Scientist: How can a nanobody cover a patch of aromatic rings and prolines, mostly on loops, while accommodating the charged residues among them? That is the problem this site poses on a bacterial helical backbone metal receptor.

The target sequence: KENLITPNPKLRACYLIWKDPYMTVGADTFIHDMLSHCGFENVFGNQLRYPVITVDDIRKANPSHLFLSSEPYPFSEKHIEALQKEFPITNIQFV

The starting nanobody: QVQLVESGGGLVQAGGSLRLSCAASGFTDGIILMGWYRQAPGKEREFVAAILTESETTYYADSVKGRFTISRDNAKNTVYLQMNSLKPEDTAVYYCAVLIIYRTGGEYAYRYWGQGTQVTVSS

Modelled complex:
Amino acid sequence: KENLITPNPKLRACYLIWKDPYMTVGADTFIHDMLSHCGFENVFGNQLRYPVITVDDIRKANPSHLFLSSEPYPFSEKHIEALQKEFPITNIQFV
Amino acid sequence: QVQLVESGGGLVQAGGSLRLSCAASGFTDGIILMGWYRQAPGKEREFVAAILTESETTYYADSVKGRFTISRDNAKNTVYLQMNSLKPEDTAVYYCAVLIIYRTGGEYAYRYWGQGTQVTVSS
């Protein structure tokens, strides 16, 4: 008999750095590497550079976590509130 | 340090056209997005248009689609906003902004704004 040990799946995250339009981070970025080291899978890690994404793109990717940068875009509590309405079960927090 | 200088604003009659320019100077390597935003008195600053420097893909607010066009010149340090079919509702101070990412020992992201240029559309 064979005993396979599967590691726990990484939590799935989307990291936003800009709004109007929304922008995220791809696989070749420092933030992508940091997400991986912290145990997160970047849901846009199949893209490069700093992709523009929509709310629908985030919904399709279905992350469990949505991280909002403090810069360069000054995300604030109103942005969390708006995003929480779009993503009611997602953990949304500043980083 | 990056500096942004907008020009091309002014007074125009409804239905008219204006062309705004924004010249970026200083240490401009790493600009990945250039955009136009506007603020009318008593209102929050709102998105107008943006262009990605690498792909030159453009994005527009719904209120300006079909009337405004954002573009860059080949020098890559100047962005333009061609505004046609202007309406009194377009009256605002128009600001240029850039997103810059520097990749030295990590990634450092910055946002810079210009000082703005007034656009006034009379009926």

Colleague: Every complex here is a computed model, so each binding outcome is a prediction rather than a measurement. Numbering runs sequentially along each chain, without an antibody scheme.

Scientist: Take Y110W, in the binder's CDR3. The tyrosine only grazes target P72.

Colleague: That change is predicted to be severely damaging. No reliable pose emerges, and the tyrosine's faint contact doesn't explain why. The starting sequence remains the working design.

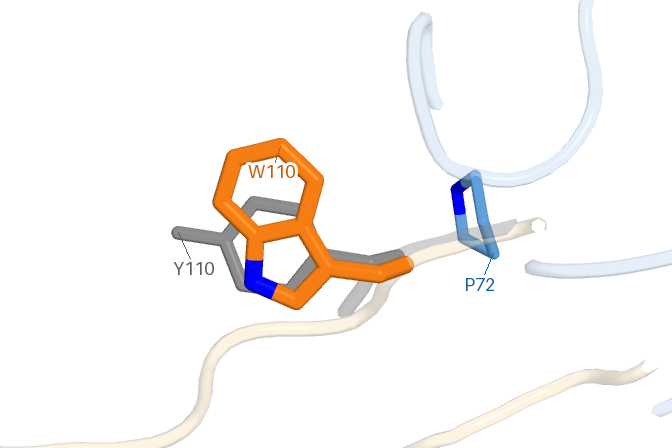
Y110W beside target P72, with the old side chain gray, the new one orange and target residues blue. Throughout, dashed lines are the polar contacts of just the one model drawn; the discussion ignores those that don't recur across predictions.

Scientist: What about G106L in CDR3, where the glycine brushes target F30?

Colleague: It is predicted to be tolerated. Leucine rests against F30, but the added contact brings no clear benefit, so glycine stays.

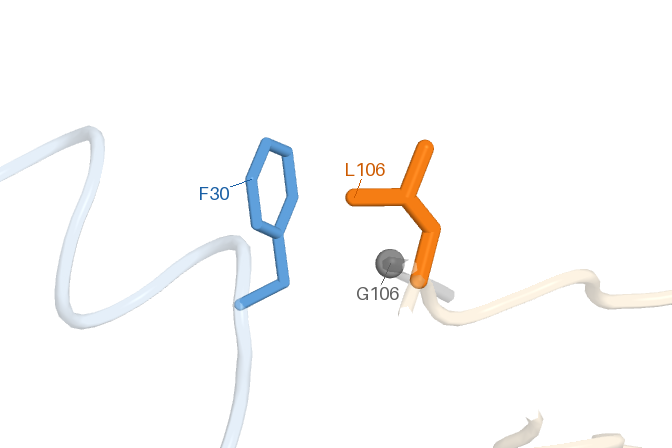
G106L beside target F30.

Scientist: And L33K/A109V? In CDR1, L33 lies against target W18, P21 and M23, while CDR3's A109 meets target P72.

Colleague: This mutant badly underperforms in silico, with no dependable pose, and is dropped. A charge among nonpolar groups may be costly, though neither change is isolated.

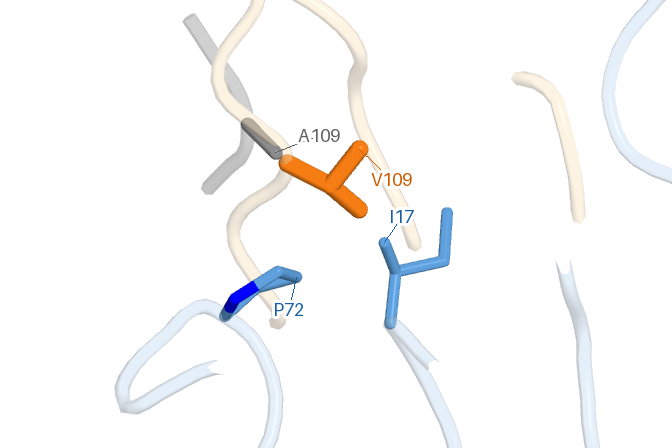
A109V, laid onto the earlier pose, with target I17 and P72.

Scientist: How does A109L/R111A fare? A109 touches target P72, and its CDR3 neighbor R111 lies across target W18, P72 and P74.

Colleague: It outperforms the working design in silico, and both changes are kept. L109 reaches target I17 and Y50 as well as P72, while A111 retains only W18. Elsewhere, binder R103 no longer sits near the like-charged target R49. Broader nonpolar packing may help, but credit belongs to the pair.

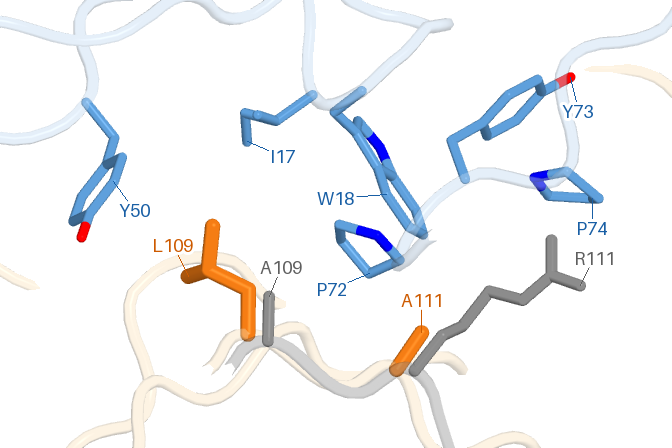
A109L/R111A among target I17, W18, Y50, P72, Y73 and P74.

Scientist: In CDR1, I32 leans on target Y50. What does I32R do?

Colleague: It underperforms in silico, so isoleucine stays. Arginine contacts target M23 and hydrogen-bonds to the Y50 backbone, but binder E54 loses its salt bridge to target R49, and binder R103 approaches R49 again. Poorer electrostatics may outweigh the new bond.

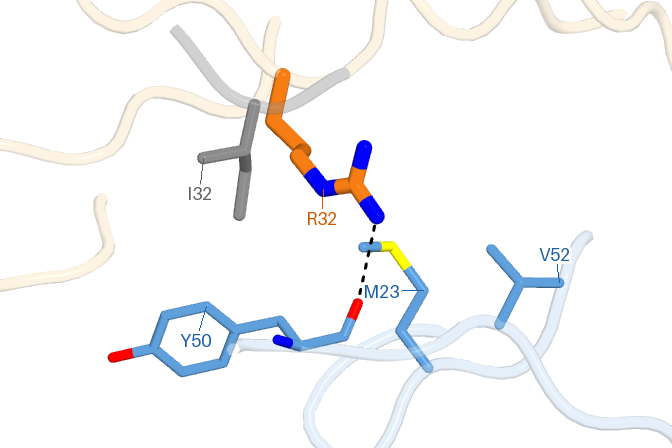
I32R with target M23, Y50 and V52.

Scientist: Next door, L33 now rests on target P21. What about L33F?

Colleague: The prediction is essentially unchanged, and leucine remains. Phenylalanine meets target W18 and M23 instead, apparently trading one set of nonpolar contacts for another.

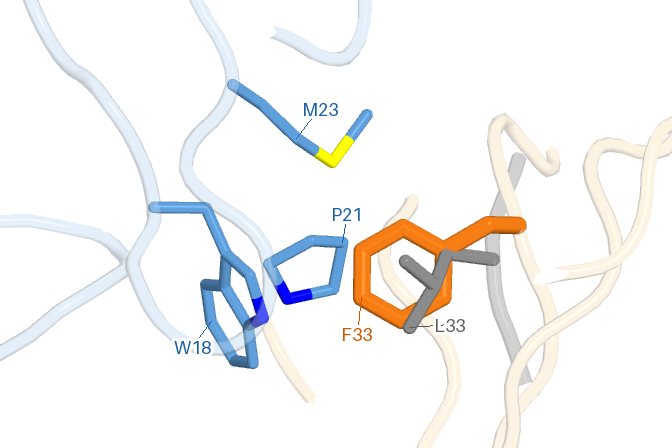
L33F with target W18, P21 and M23.

Scientist: CDR2's Y59 covers target P21 and V52. What happens with Y59D?

Colleague: Heavy damage is predicted, so tyrosine stays. Aspartate scarcely reaches P21 and loses V52. A short, charged side chain probably cannot replace a broad ring over that nonpolar surface.

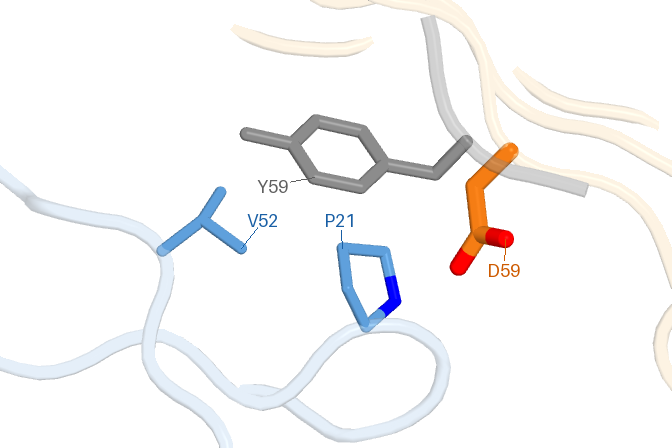
Y59D with target P21 and V52.

Scientist: Consider G106R/A111G in CDR3. G106 currently has no consistent partner, and A111 touches target W18.

Colleague: The pair is predicted to be advantageous and joins the working design. R106 lies against target F30, while G111 only skims W18 and P72. Binder A97 now meets target W18, and framework W113 meets target Y73 and P74, although binder E107 loses a hydrogen bond to the F30 backbone. Glycine may let its neighbors settle closer, but the two contributions aren't separated.

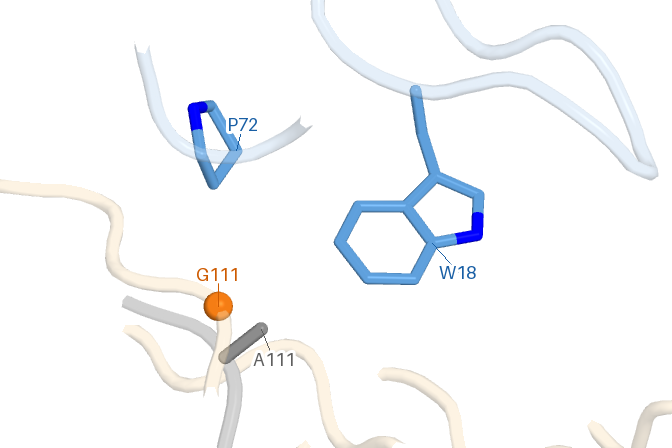
A111G with target W18 and P72.

Scientist: What of R103S/L109N, also in CDR3? R103 sits near the positive target R49, and L109 contacts target I17, Y50 and P72.

Colleague: It underperforms by a wide margin in silico and is discarded. Serine has no stable contact, asparagine keeps only P72, and binder W113 loses target Y73 and P74. Losing leucine's hydrophobic packing plausibly costs more than any relief from charge repulsion.

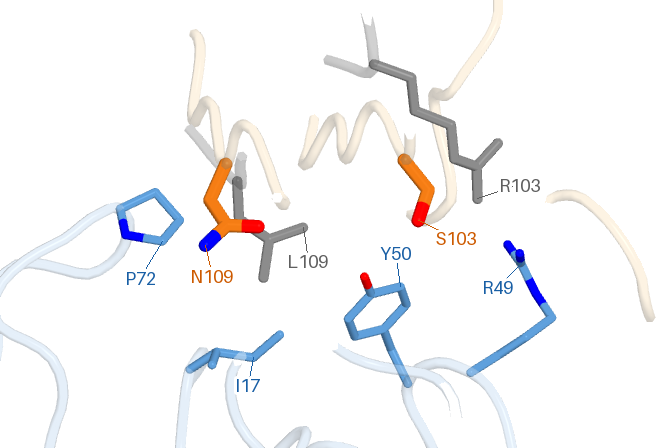
R103S/L109N with target I17, R49, Y50 and P72.

Scientist: And Y110N/G111F? These CDR3 residues make only glancing contacts, Y110 with target E71 and P72, and G111 with target W18 and P72.

Colleague: Together they are predicted to be very damaging, and neither is kept. No convincing pose forms. Phenylalanine might crowd the interface, or the tyrosine might support the loop, but contacts can't settle it.

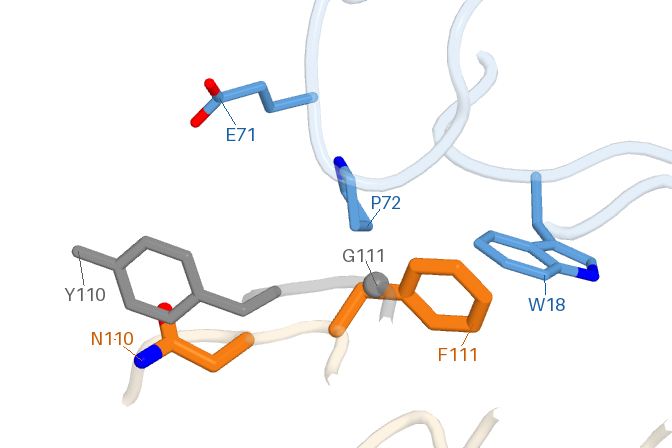
Y110N/G111F with target W18, E71 and P72.

Scientist: CDR2's E54 now just grazes target R49. Does E54D matter?

Colleague: It comes out about even computationally and isn't adopted. The shorter acid has no steady partner, suggesting that this contact contributes little by now.

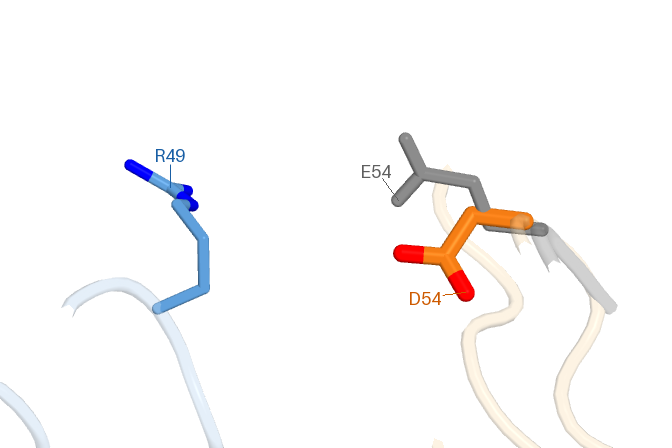
E54D beside target R49.

Scientist: What about I101V in CDR3, where isoleucine sits against target Y50?

Colleague: In silico it outperforms the working design, and valine is carried forward. It still contacts Y50, while binder L33 gains target M23 and binder E107 gains target T29 and F30. Removing one methyl group may let the surrounding loops fit more closely.

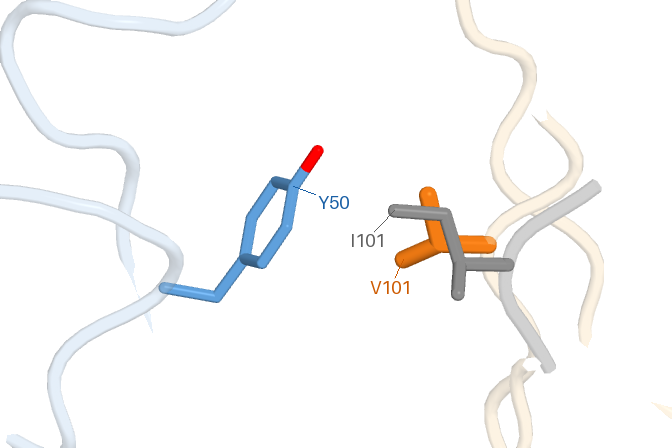
I101V beside target Y50.

Scientist: Y108, in CDR3, has no lasting target contact. How about Y108R?

Colleague: That is predicted to be tolerated, though it isn't retained. Arginine finds no partner either, which probably explains the indifference.

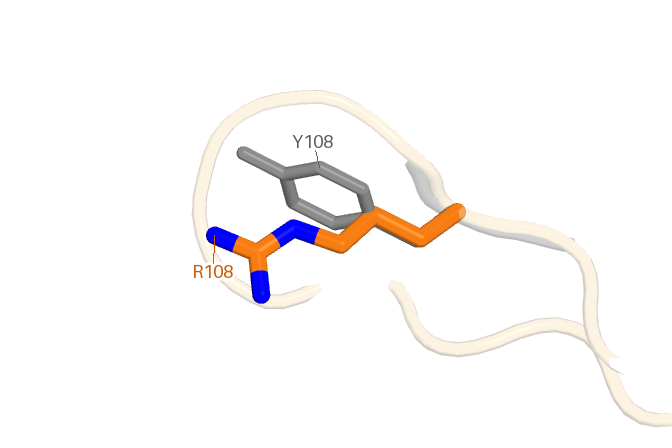
Y108R, with no target residue close enough to draw.

Scientist: At the base of CDR3, A97 rests on target W18 and V98 brushes it. What does A97P/V98R do?

Colleague: The mutant greatly underperforms in silico and is set aside. The binder adopts a different pose, with P97 against target F30 and R98 forming a salt bridge with target E71. Proline's backbone constraint or arginine's size and charge could disturb the loop's base.

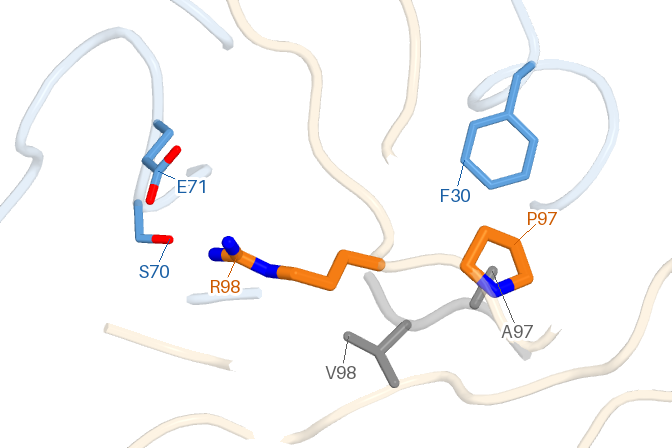
A97P/V98R with target F30, S70 and E71, the old binder laid onto the new pose.

Scientist: And L52V/Y108R? CDR2's L52 contacts the target's V52, while Y108 still lacks a partner.

Colleague: The predicted effect is neutral, so the working design stands. The new valine hardly reaches target V52, and R108 makes no stable contact. Leucine's packing there seems dispensable.

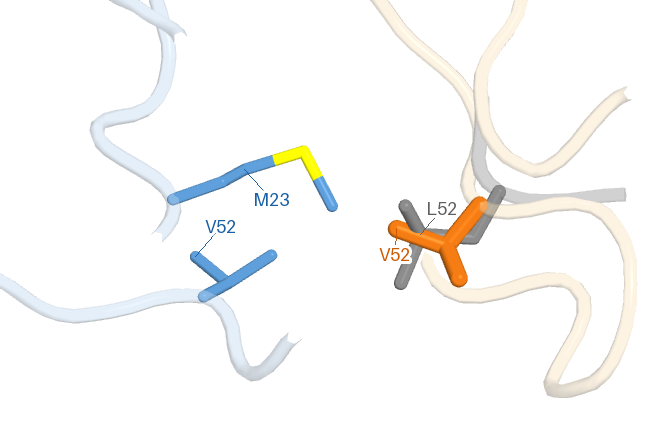
Binder L52V with target M23 and V52.

Scientist: How about I32T/G111R? I32 in CDR1 leans on target Y50, and G111 in CDR3 skims target W18, E71 and P72.

Colleague: This pair is predicted to be strongly damaging and is rejected. Threonine only grazes target M23 and Y50. Arginine spans target W18, P72 and P74, but binder A97 and W113 lose their packing against W18. Weaker coverage of Y50, displacement of those neighbors, or both could be responsible.

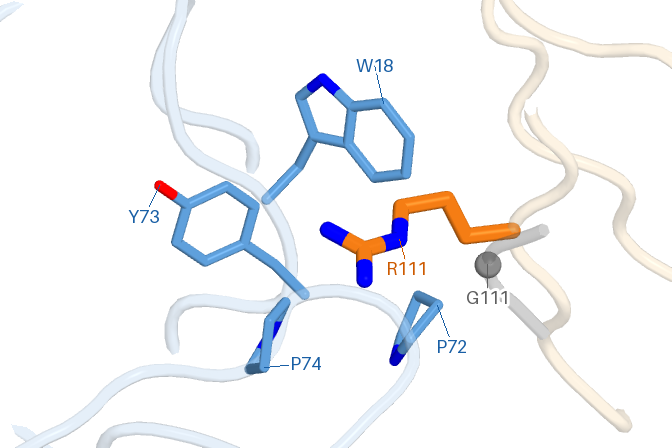
G111R with target W18, P72, Y73 and P74.

Scientist: Which design comes out best overall?

Colleague: The one carrying I101V/G106R/A109L/R111G, which far outperforms the starting nanobody in silico and has a confidently predicted interface.

Its sequence: QVQLVESGGGLVQAGGSLRLSCAASGFTDGIILMGWYRQAPGKEREFVAAILTESETTYYADSVKGRFTISRDNAKNTVYLQMNSLKPEDTAVYYCAVLIVYRTGREYLYGYWGQGTQVTVSS

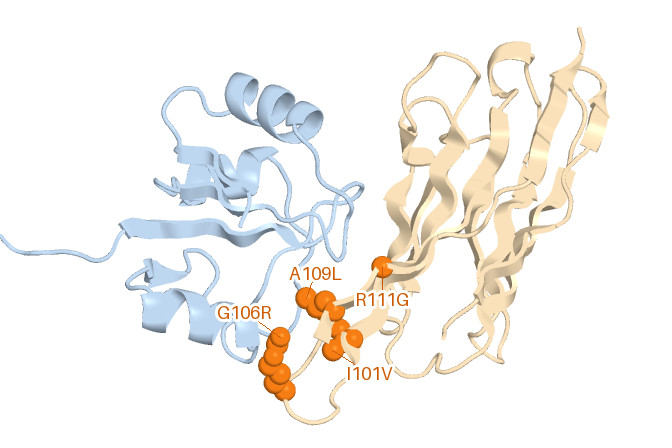
The final complex, with the target pale blue, the binder pale orange and side chains that differ from the start as orange spheres.

Scientist: So what does this target want from a binder?

Colleague: The predictions favor nonpolar coverage of its rings and prolines. Binder I32, V101 and L109 gather around target Y50, with valine preferred over isoleucine at 101. Binder L33, A97, L99 and W113 cover target W18, and aromatic Y59 covers target P21 and V52. Binder R106 on target F30 and glycine at 111 are favored as a pair. Polar contacts accompany this packing, though no mutant probes them directly: binder Y37 hydrogen-bonds to target W18 and the D20 backbone, binder E107 to target Y50, and binder E44 forms a salt bridge with target K78.

Binder positions 52, 54 and 108 appear more forgiving, and 33 accepts phenylalanine. The predictions disfavor arginine at 32, aspartate at 59 and tryptophan at 110. Less certainly, because the changes come in pairs, they also argue against polar side chains at 33 or 109, bulk at 111, and proline and arginine at the base of CDR3.